Interviewer: The target is the sulfur reduction protein DsrE, from Bacteroidota.

Target sequence: MKKIFLTGAFLLGILLQSSAQQRPYNIVFDLTTSDTATHQRVIRWINGILTSHPDAKIEVVFYGKALDMIVKDKSIVANEVIKLATDKKVTFAACEHAMQVFNISKGQLLNGVTTVPDALYELVIKQAEGYGYIKVTN

Starting nanobody: QVQLVESGGGLVQPGGSLRLSCVDSRSTSNPDFANWYRQAPGKERELVAALTNGVRTYYADSVKGRFTISRDNAKNTVYLQMRDLKPEDTAVYYCNLWLYSDWDDPPWGQGTQVTVSS

In silico complex, binder last:
């Protein structure tokens, strides 16, 4: 009788610890601006998030003039993007529709950058997968 | 509050040279990014040069081959060496410096005026 109560209290403590476990810190960034200070801010934010939440899943979706952040010879953060992408820390996703509008080929993208057909659909899908949405402004 | 002090601007003839300096009162010994921007009258502020992790350089197409960004760690100073100056380079020049640990954007300083006379 007394041993059953101790076992029940231990199991309840395990369940409470499991239910108190931190929620996944998963983020999708919506990025449209060509502003270079904003591109650097996104890198700072990603670095800060990964420092405090190393298991965070981070995606950055690029359309409009934000494609400059991930194009060879235009990006001021090229090394940071390449390292984060190749280390599998961040998914950098270029909108193929926007690439067509700006006449950017896949070969012009930084190493490790991926493409998605449509940025808006990607943003919707990631939110449905439980990602928090952040619109990046200037 | 952190303050950046830009200096070294002035009036120069076309084809001339200037070296701009940027000193951070925080004495940030190894910034992850060091940037030079400029703003001409009636234009938006534009990135001119960047030094990333003290190693990688970036230059706007309009200044490639004429401008050089560098850092002297002993003096906690970032430089912009400008050569073959043109009237189109006339602007207020601003620097900023930041670390990956900086959550907020770096503040802008007062800038330094560069005037290339015609």
């Amino acid at each position: 009788m007394k041993k059953i109560f101790l076992t029940g209290a231990f199991l309840l403590g395990i369940l409470l610890q499991s239910s108190a476990q931190q929620r996944p810190y998963n983020i999708v960034f919506d990025l449209t601006t060509s502003d270079t200070a904003t591109h650097q801010r996104v890198i700072r934010w990603i670095n800060g998030i990964l420092t405090s939440h190393p298991d965070a899943k981070i995606e950055v979706v690029f359309y409009g003039k934000a494609l400059d952040m991930i194009v060879k010879d235009k990006s001021i953060v090229a090394n940071e993007v390449i390292k984060l992408a190749t280390d599998k820390k961040v998914t950098f996703a270029a909108c193929e529709h926007a690439m067509q509008v700006f006449n950017i080929s896949k070969g012009q993208l930084l190493n490790g950058v991926t493409t998605v057909p449509d940025a808006l659909y990607e943003l919707v899908i990631k939110q449905a997968e439980g990602y928090g949405y952040i619109k990046v402004t200037n | 509050q952190v303050q950046l002090v830009e200096s070294g601007g002035g009036l120069v003839q076309p084809g001339g040279s200037l070296r701009l300096s940027c000193v951070d009162s925080r004495s940030t010994s190894n910034p992850d990014f060091a940037n030079w921007y400029r703003q001409a009258p009636g234009k938006e502020r534009e990135l001119v040069a960047a030094l990333t992790n003290g190693v990688r350089t970036y230059y706007a197409d309009s200044v490639k081959g004429r401008f050089t960004i560098s850092r002297d760690n002993a003096k906690n100073t970032v430089y912009l060496q400008m050569r073959d100056l043109k009237p189109e380079d006339t602007a207020v020049y601003y620097c900023n410096l930041w670390l990956y640990s900086d959550w907020d954007d770096p503040p802008w300083g007062q800038g330094t005026q560069v005037t290339v006379s015609s």

Designer: All structures and binding outcomes here come from computation, not measurement.

Interviewer: The first trial is W98Y in the binder's CDR3, numbering straight along each chain. What does the tryptophan touch?

Designer: It hydrogen-bonds to target Gln40 and lies against both that residue and Arg44. The swap is expected to enhance affinity, so it enters the working design. Tyr98 keeps only the Arg44 contact, but binder Phe33 now reaches Arg44 too, and binder Tyr37 and Trp103 gain hydrogen bonds. The smaller ring may let its neighbours settle closer.

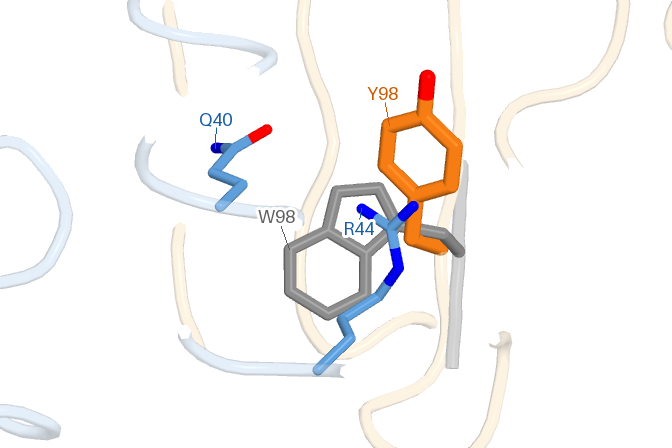
W98Y beside target Gln40 and Arg44, with the old side chain gray, the new one orange and target residues blue. Here and below, any dashes link polar atoms that lie close in one sampled model; the text follows the consensus of the predictions, so the two can differ.

Interviewer: What about N53L, in CDR2?

Designer: Asn53 only grazes target Glu80, yet predicted affinity falls sharply. No reliable binding arrangement emerges. Leucine may be poorly suited to a polar spot beside a carboxylate.

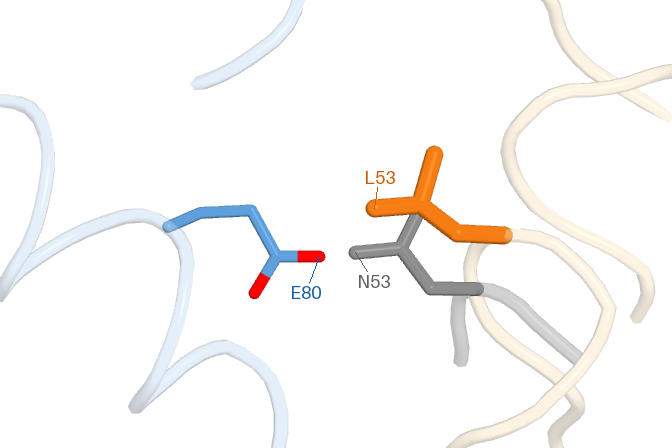
N53L near target Glu80.

Interviewer: Next door, T52S removes a methyl group.

Designer: Thr52 hydrogen-bonds to the backbone of target Ile76. Serine is expected to enhance affinity, and we keep it. In this model it merely brushes Ile76, and binder Tyr100 loses contact with target Ile43, so the contacts don't explain the gain.

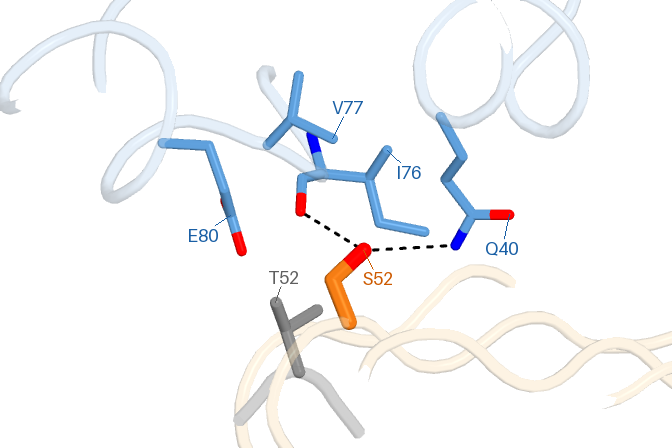
T52S among target Gln40, Ile76, Val77 and Glu80.

Interviewer: And Y58S, also in CDR2?

Designer: Tyr58 rests against target Ile76. Enhanced affinity is expected, and Ser58 joins the working design. It meets target Thr36 instead, while binder framework residue Leu47 gains contact with target Ala37, though binder Asp104 loses a backbone hydrogen bond to Arg44. Removing the ring may let this side approach the target helix more closely.

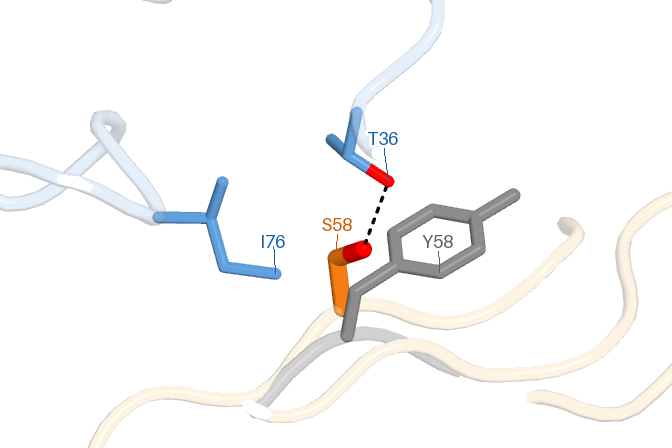
Y58S with target Thr36 and Ile76.

Interviewer: How does S101N fare in CDR3?

Designer: Ser101 lightly touches target Arg44, Asn47 and Gly48. Affinity is expected to stay about the same, so serine remains. Asn101 and binder Tyr100 nestle against Asn47, and binder Asn53 gains a hydrogen bond to target Glu80. However, Tyr100 loses its own bond to Glu80, and binder Phe33 leaves target Val77. The changes plausibly cancel.

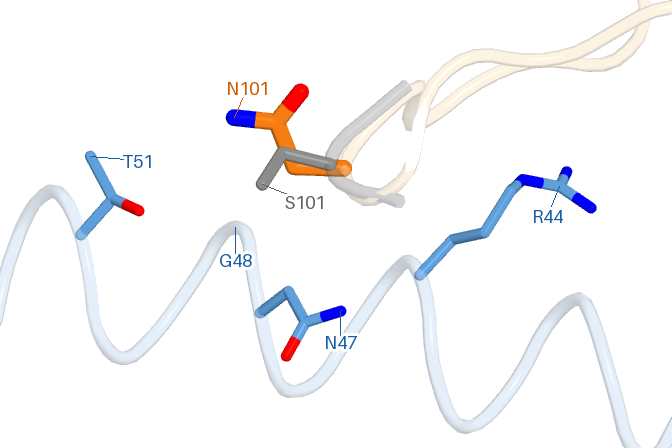
S101N near target Arg44, Asn47, Gly48 and Thr51.

Interviewer: F33G removes a side chain from CDR1. What sits around it?

Designer: Phe33 contacts target Gln40, Ile43, Arg44 and Val77. The swap is expected to reduce affinity greatly, and the model finds no dependable placement for the binder. Glycine probably leaves a hollow where the ring bridges a target helix and loop, and it may also loosen CDR1.

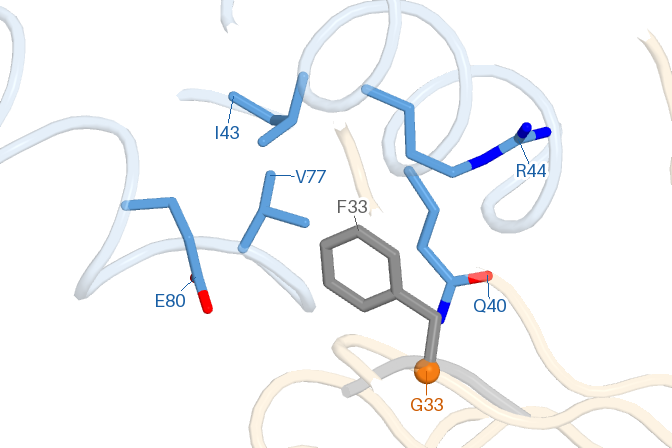
F33G, laid onto the earlier design's pose, with target Gln40, Ile43, Arg44, Val77 and Glu80.

Interviewer: What happens with N53D?

Designer: Asn53 now sits at the fringe of target Asn79 and Glu80. Predicted affinity is essentially unchanged, and we retain asparagine. Asp53 puts a negative charge near Glu80, and binder Tyr100 loses its hydrogen bond there, yet this is tolerated. Set beside leucine, that suggests being small and polar matters more here than charge.

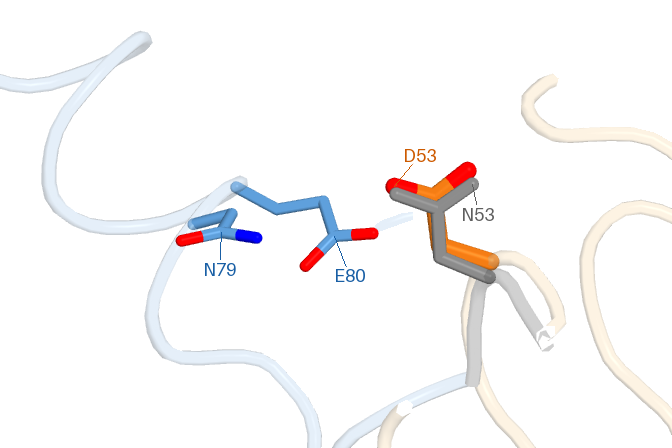
N53D beside target Asn79 and Glu80.

Interviewer: F33N puts an amide in place of the phenyl ring.

Designer: That ring spans target Gln40, Ile43, Arg44 and Val77, and replacing it is expected to reduce affinity. Asn33 reaches only Gln40. A short polar group apparently cannot cover the hydrophobic surface of Ile43 and Val77.

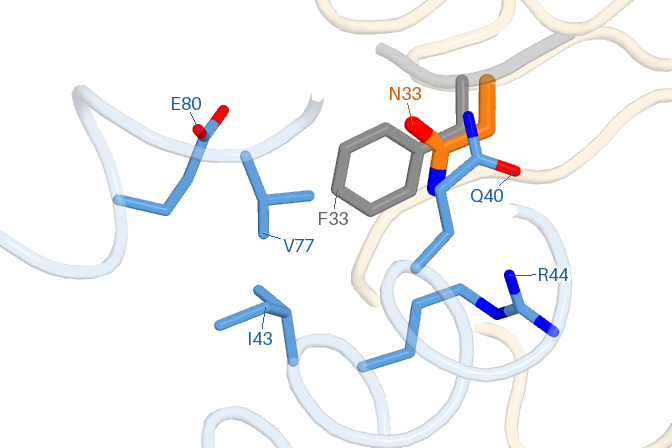
F33N facing target Gln40, Ile43, Arg44, Val77 and Glu80.

Interviewer: And F33W, with a larger ring?

Designer: From the same phenylalanine contacts, a large reduction in affinity is expected. Trp33 still meets target Gln40, Ile43 and Arg44, but trades Val77 for Glu80. Binder Leu51 loses its backbone hydrogen bond to Gln40, and binder Tyr100 gives up its bond to Glu80 while gaining contacts with target Ile43 and Asn47. The extra bulk seems to disturb a site that phenylalanine already fills, so Phe33 stays.

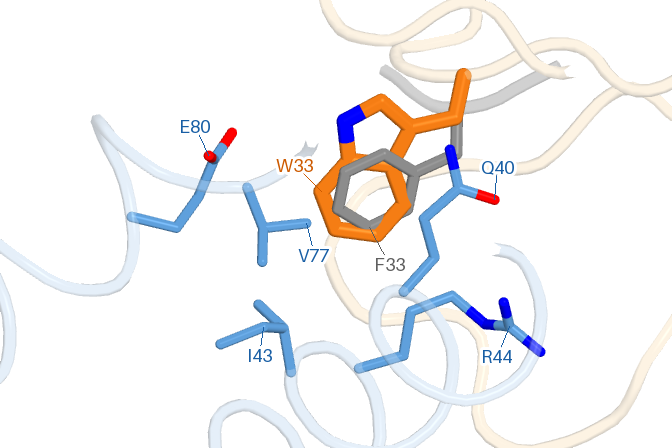
F33W amid target Gln40, Ile43, Arg44, Val77 and Glu80.

Interviewer: What does S52V replace?

Designer: In the working design, Ser52 lies against target Ile76 and hydrogen-bonds to its backbone and to target Gln40. Valine is expected to reduce affinity severely. It can make neither side-chain bond and only skims Ile76 and Glu80, while binder Leu51 also loses its bond to Gln40. Serine, threonine and valine together suggest a site that favors a hydroxyl with little bulk around it.

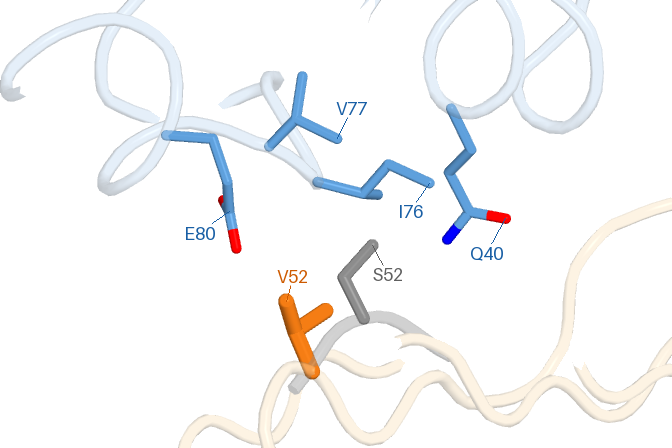
S52V with target Gln40, Ile76, Val77 and Glu80.

Interviewer: Back in CDR3, what about Y98A?

Designer: Tyr98 leans on target Arg44. Predicted affinity drops steeply. Ala98 still touches Arg44, but binder Leu47 and Ser58 lose their contacts with target Ala37 and Thr36. The ring may both cover the arginine and hold the binder at a suitable angle.

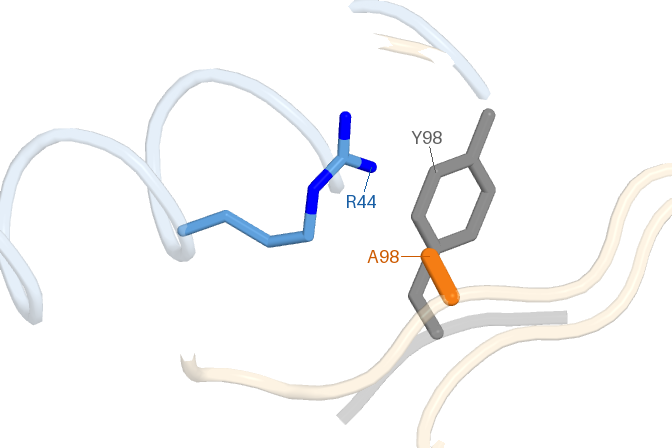
Y98A beside target Arg44.

Interviewer: Y98N offers a polar side chain there.

Designer: Again it replaces the ring against target Arg44, and it is expected to reduce affinity substantially. Asn98 touches the arginine, but the same Leu47 and Ser58 contacts disappear. Polarity alone seems no substitute for a ring.

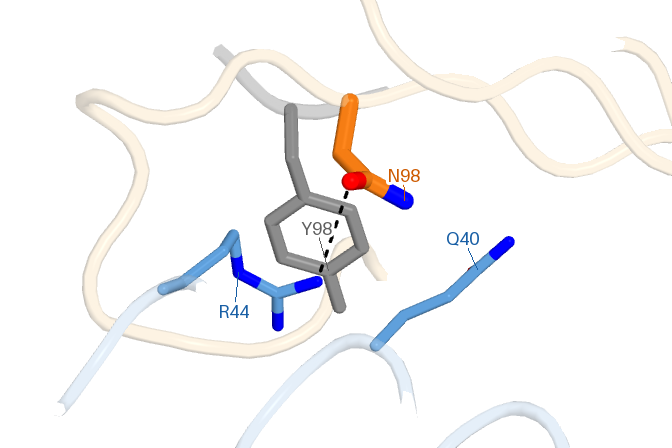
Y98N near target Gln40 and Arg44.

Interviewer: And Y98H?

Designer: With histidine taking tyrosine's place against target Arg44, expected affinity holds about level. His98 keeps that contact and nothing else notably changes. A single flat aromatic ring, able to lie along an arginine, may be what counts. The working design keeps Tyr98.

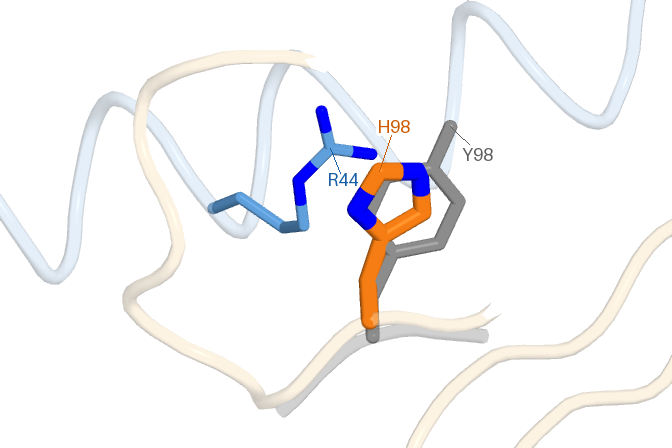
Y98H next to target Arg44.

Interviewer: How about A34T, in CDR1?

Designer: Ala34 has only glancing contact with target Gln40. The swap is expected to reduce affinity markedly. Thr34 makes no consistent target contact, binder Leu51 and Ser52 both lose their hydrogen bonds to Gln40, and binder Leu47 moves from target Ala37 to Thr36 and Ile76. The branched side chain may nudge CDR2 out of position.

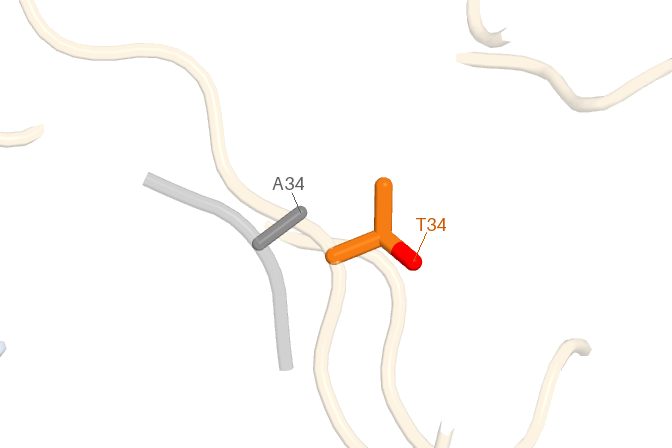
A34T, with no target residue close enough to be drawn.

Interviewer: L99I exchanges one isomer for another in CDR3.

Designer: Leu99 hardly reaches target Arg44. Even so, a large reduction in affinity is expected. Ile99 has no lasting contact with the target, and the binder sits differently. Branching nearer the backbone could reshape CDR3, though the contacts alone don't establish that.

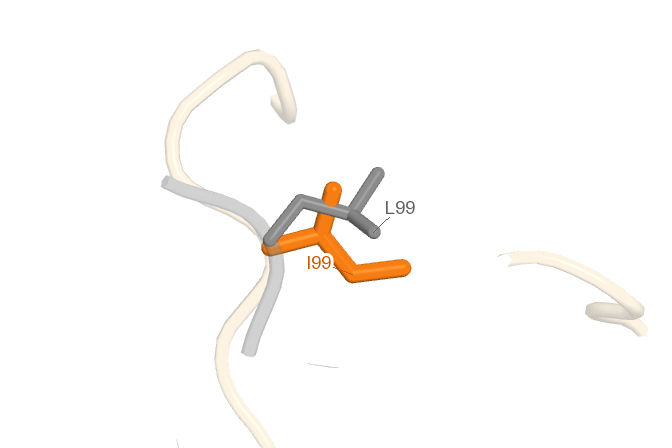
L99I, with the old binder laid onto the new pose and no target residue close enough to be drawn.

Interviewer: Y98W restores the original residue, now alongside Ser52 and Ser58.

Designer: It replaces the tyrosine resting on target Arg44, and is expected to reduce affinity greatly. Trp98 touches Arg44 without regaining its hydrogen bond to Gln40, and binder Ser58 loses target Thr36. As in the first trial, the double ring seems too bulky, perhaps more so in this setting.

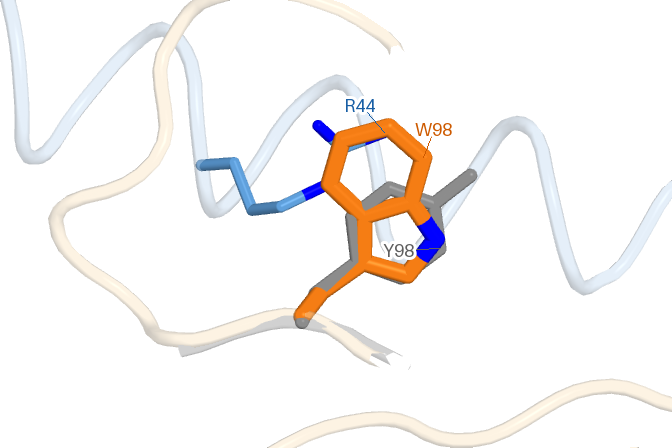
Y98W against target Arg44.

Interviewer: Which design comes out best overall?

Designer: The one carrying W98Y, T52S and Y58S. It is expected to have far greater affinity than the starting nanobody, and its interface is predicted with confidence.

Final sequence: QVQLVESGGGLVQPGGSLRLSCVDSRSTSNPDFANWYRQAPGKERELVAALSNGVRTSYADSVKGRFTISRDNAKNTVYLQMRDLKPEDTAVYYCNLYLYSDWDDPPWGQGTQVTVSS

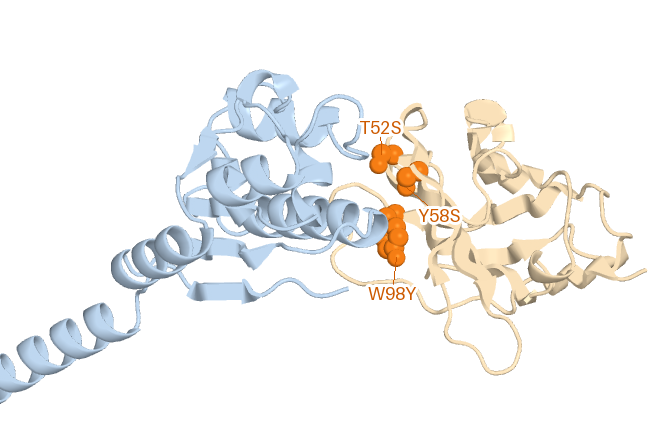
The final complex, with the target pale blue, the binder pale orange and side chains that differ from the start shown as orange spheres.

Interviewer: What does this target want from a binder?

Designer: The predictions favor a close fit around target Gln40 and Arg44. Binder Asn35, Ser52 and the Leu51 backbone hydrogen-bond to Gln40. Arg44 receives the rings of Phe33 and Tyr98, a backbone hydrogen bond from Asp102 and a salt bridge from Asp105. Around them, binder Arg56 bonds to target Asn79, Tyr100 bonds to Asn47 and Glu80, and Trp103 lies against Trp45 and Ile49, although no trial swaps those three binder residues.

In the binder, the predictions favor phenylalanine at 33, tyrosine or histidine at 98, serine at 52 and 58, and a small polar residue at 53. They argue against tryptophan or small side chains at 33 and 98, and against the hydrophobic swaps tried at 52 and 53. They also favor leaving Ala34 and Leu99 alone, since even modest changes at these lightly contacting positions carry a large predicted cost.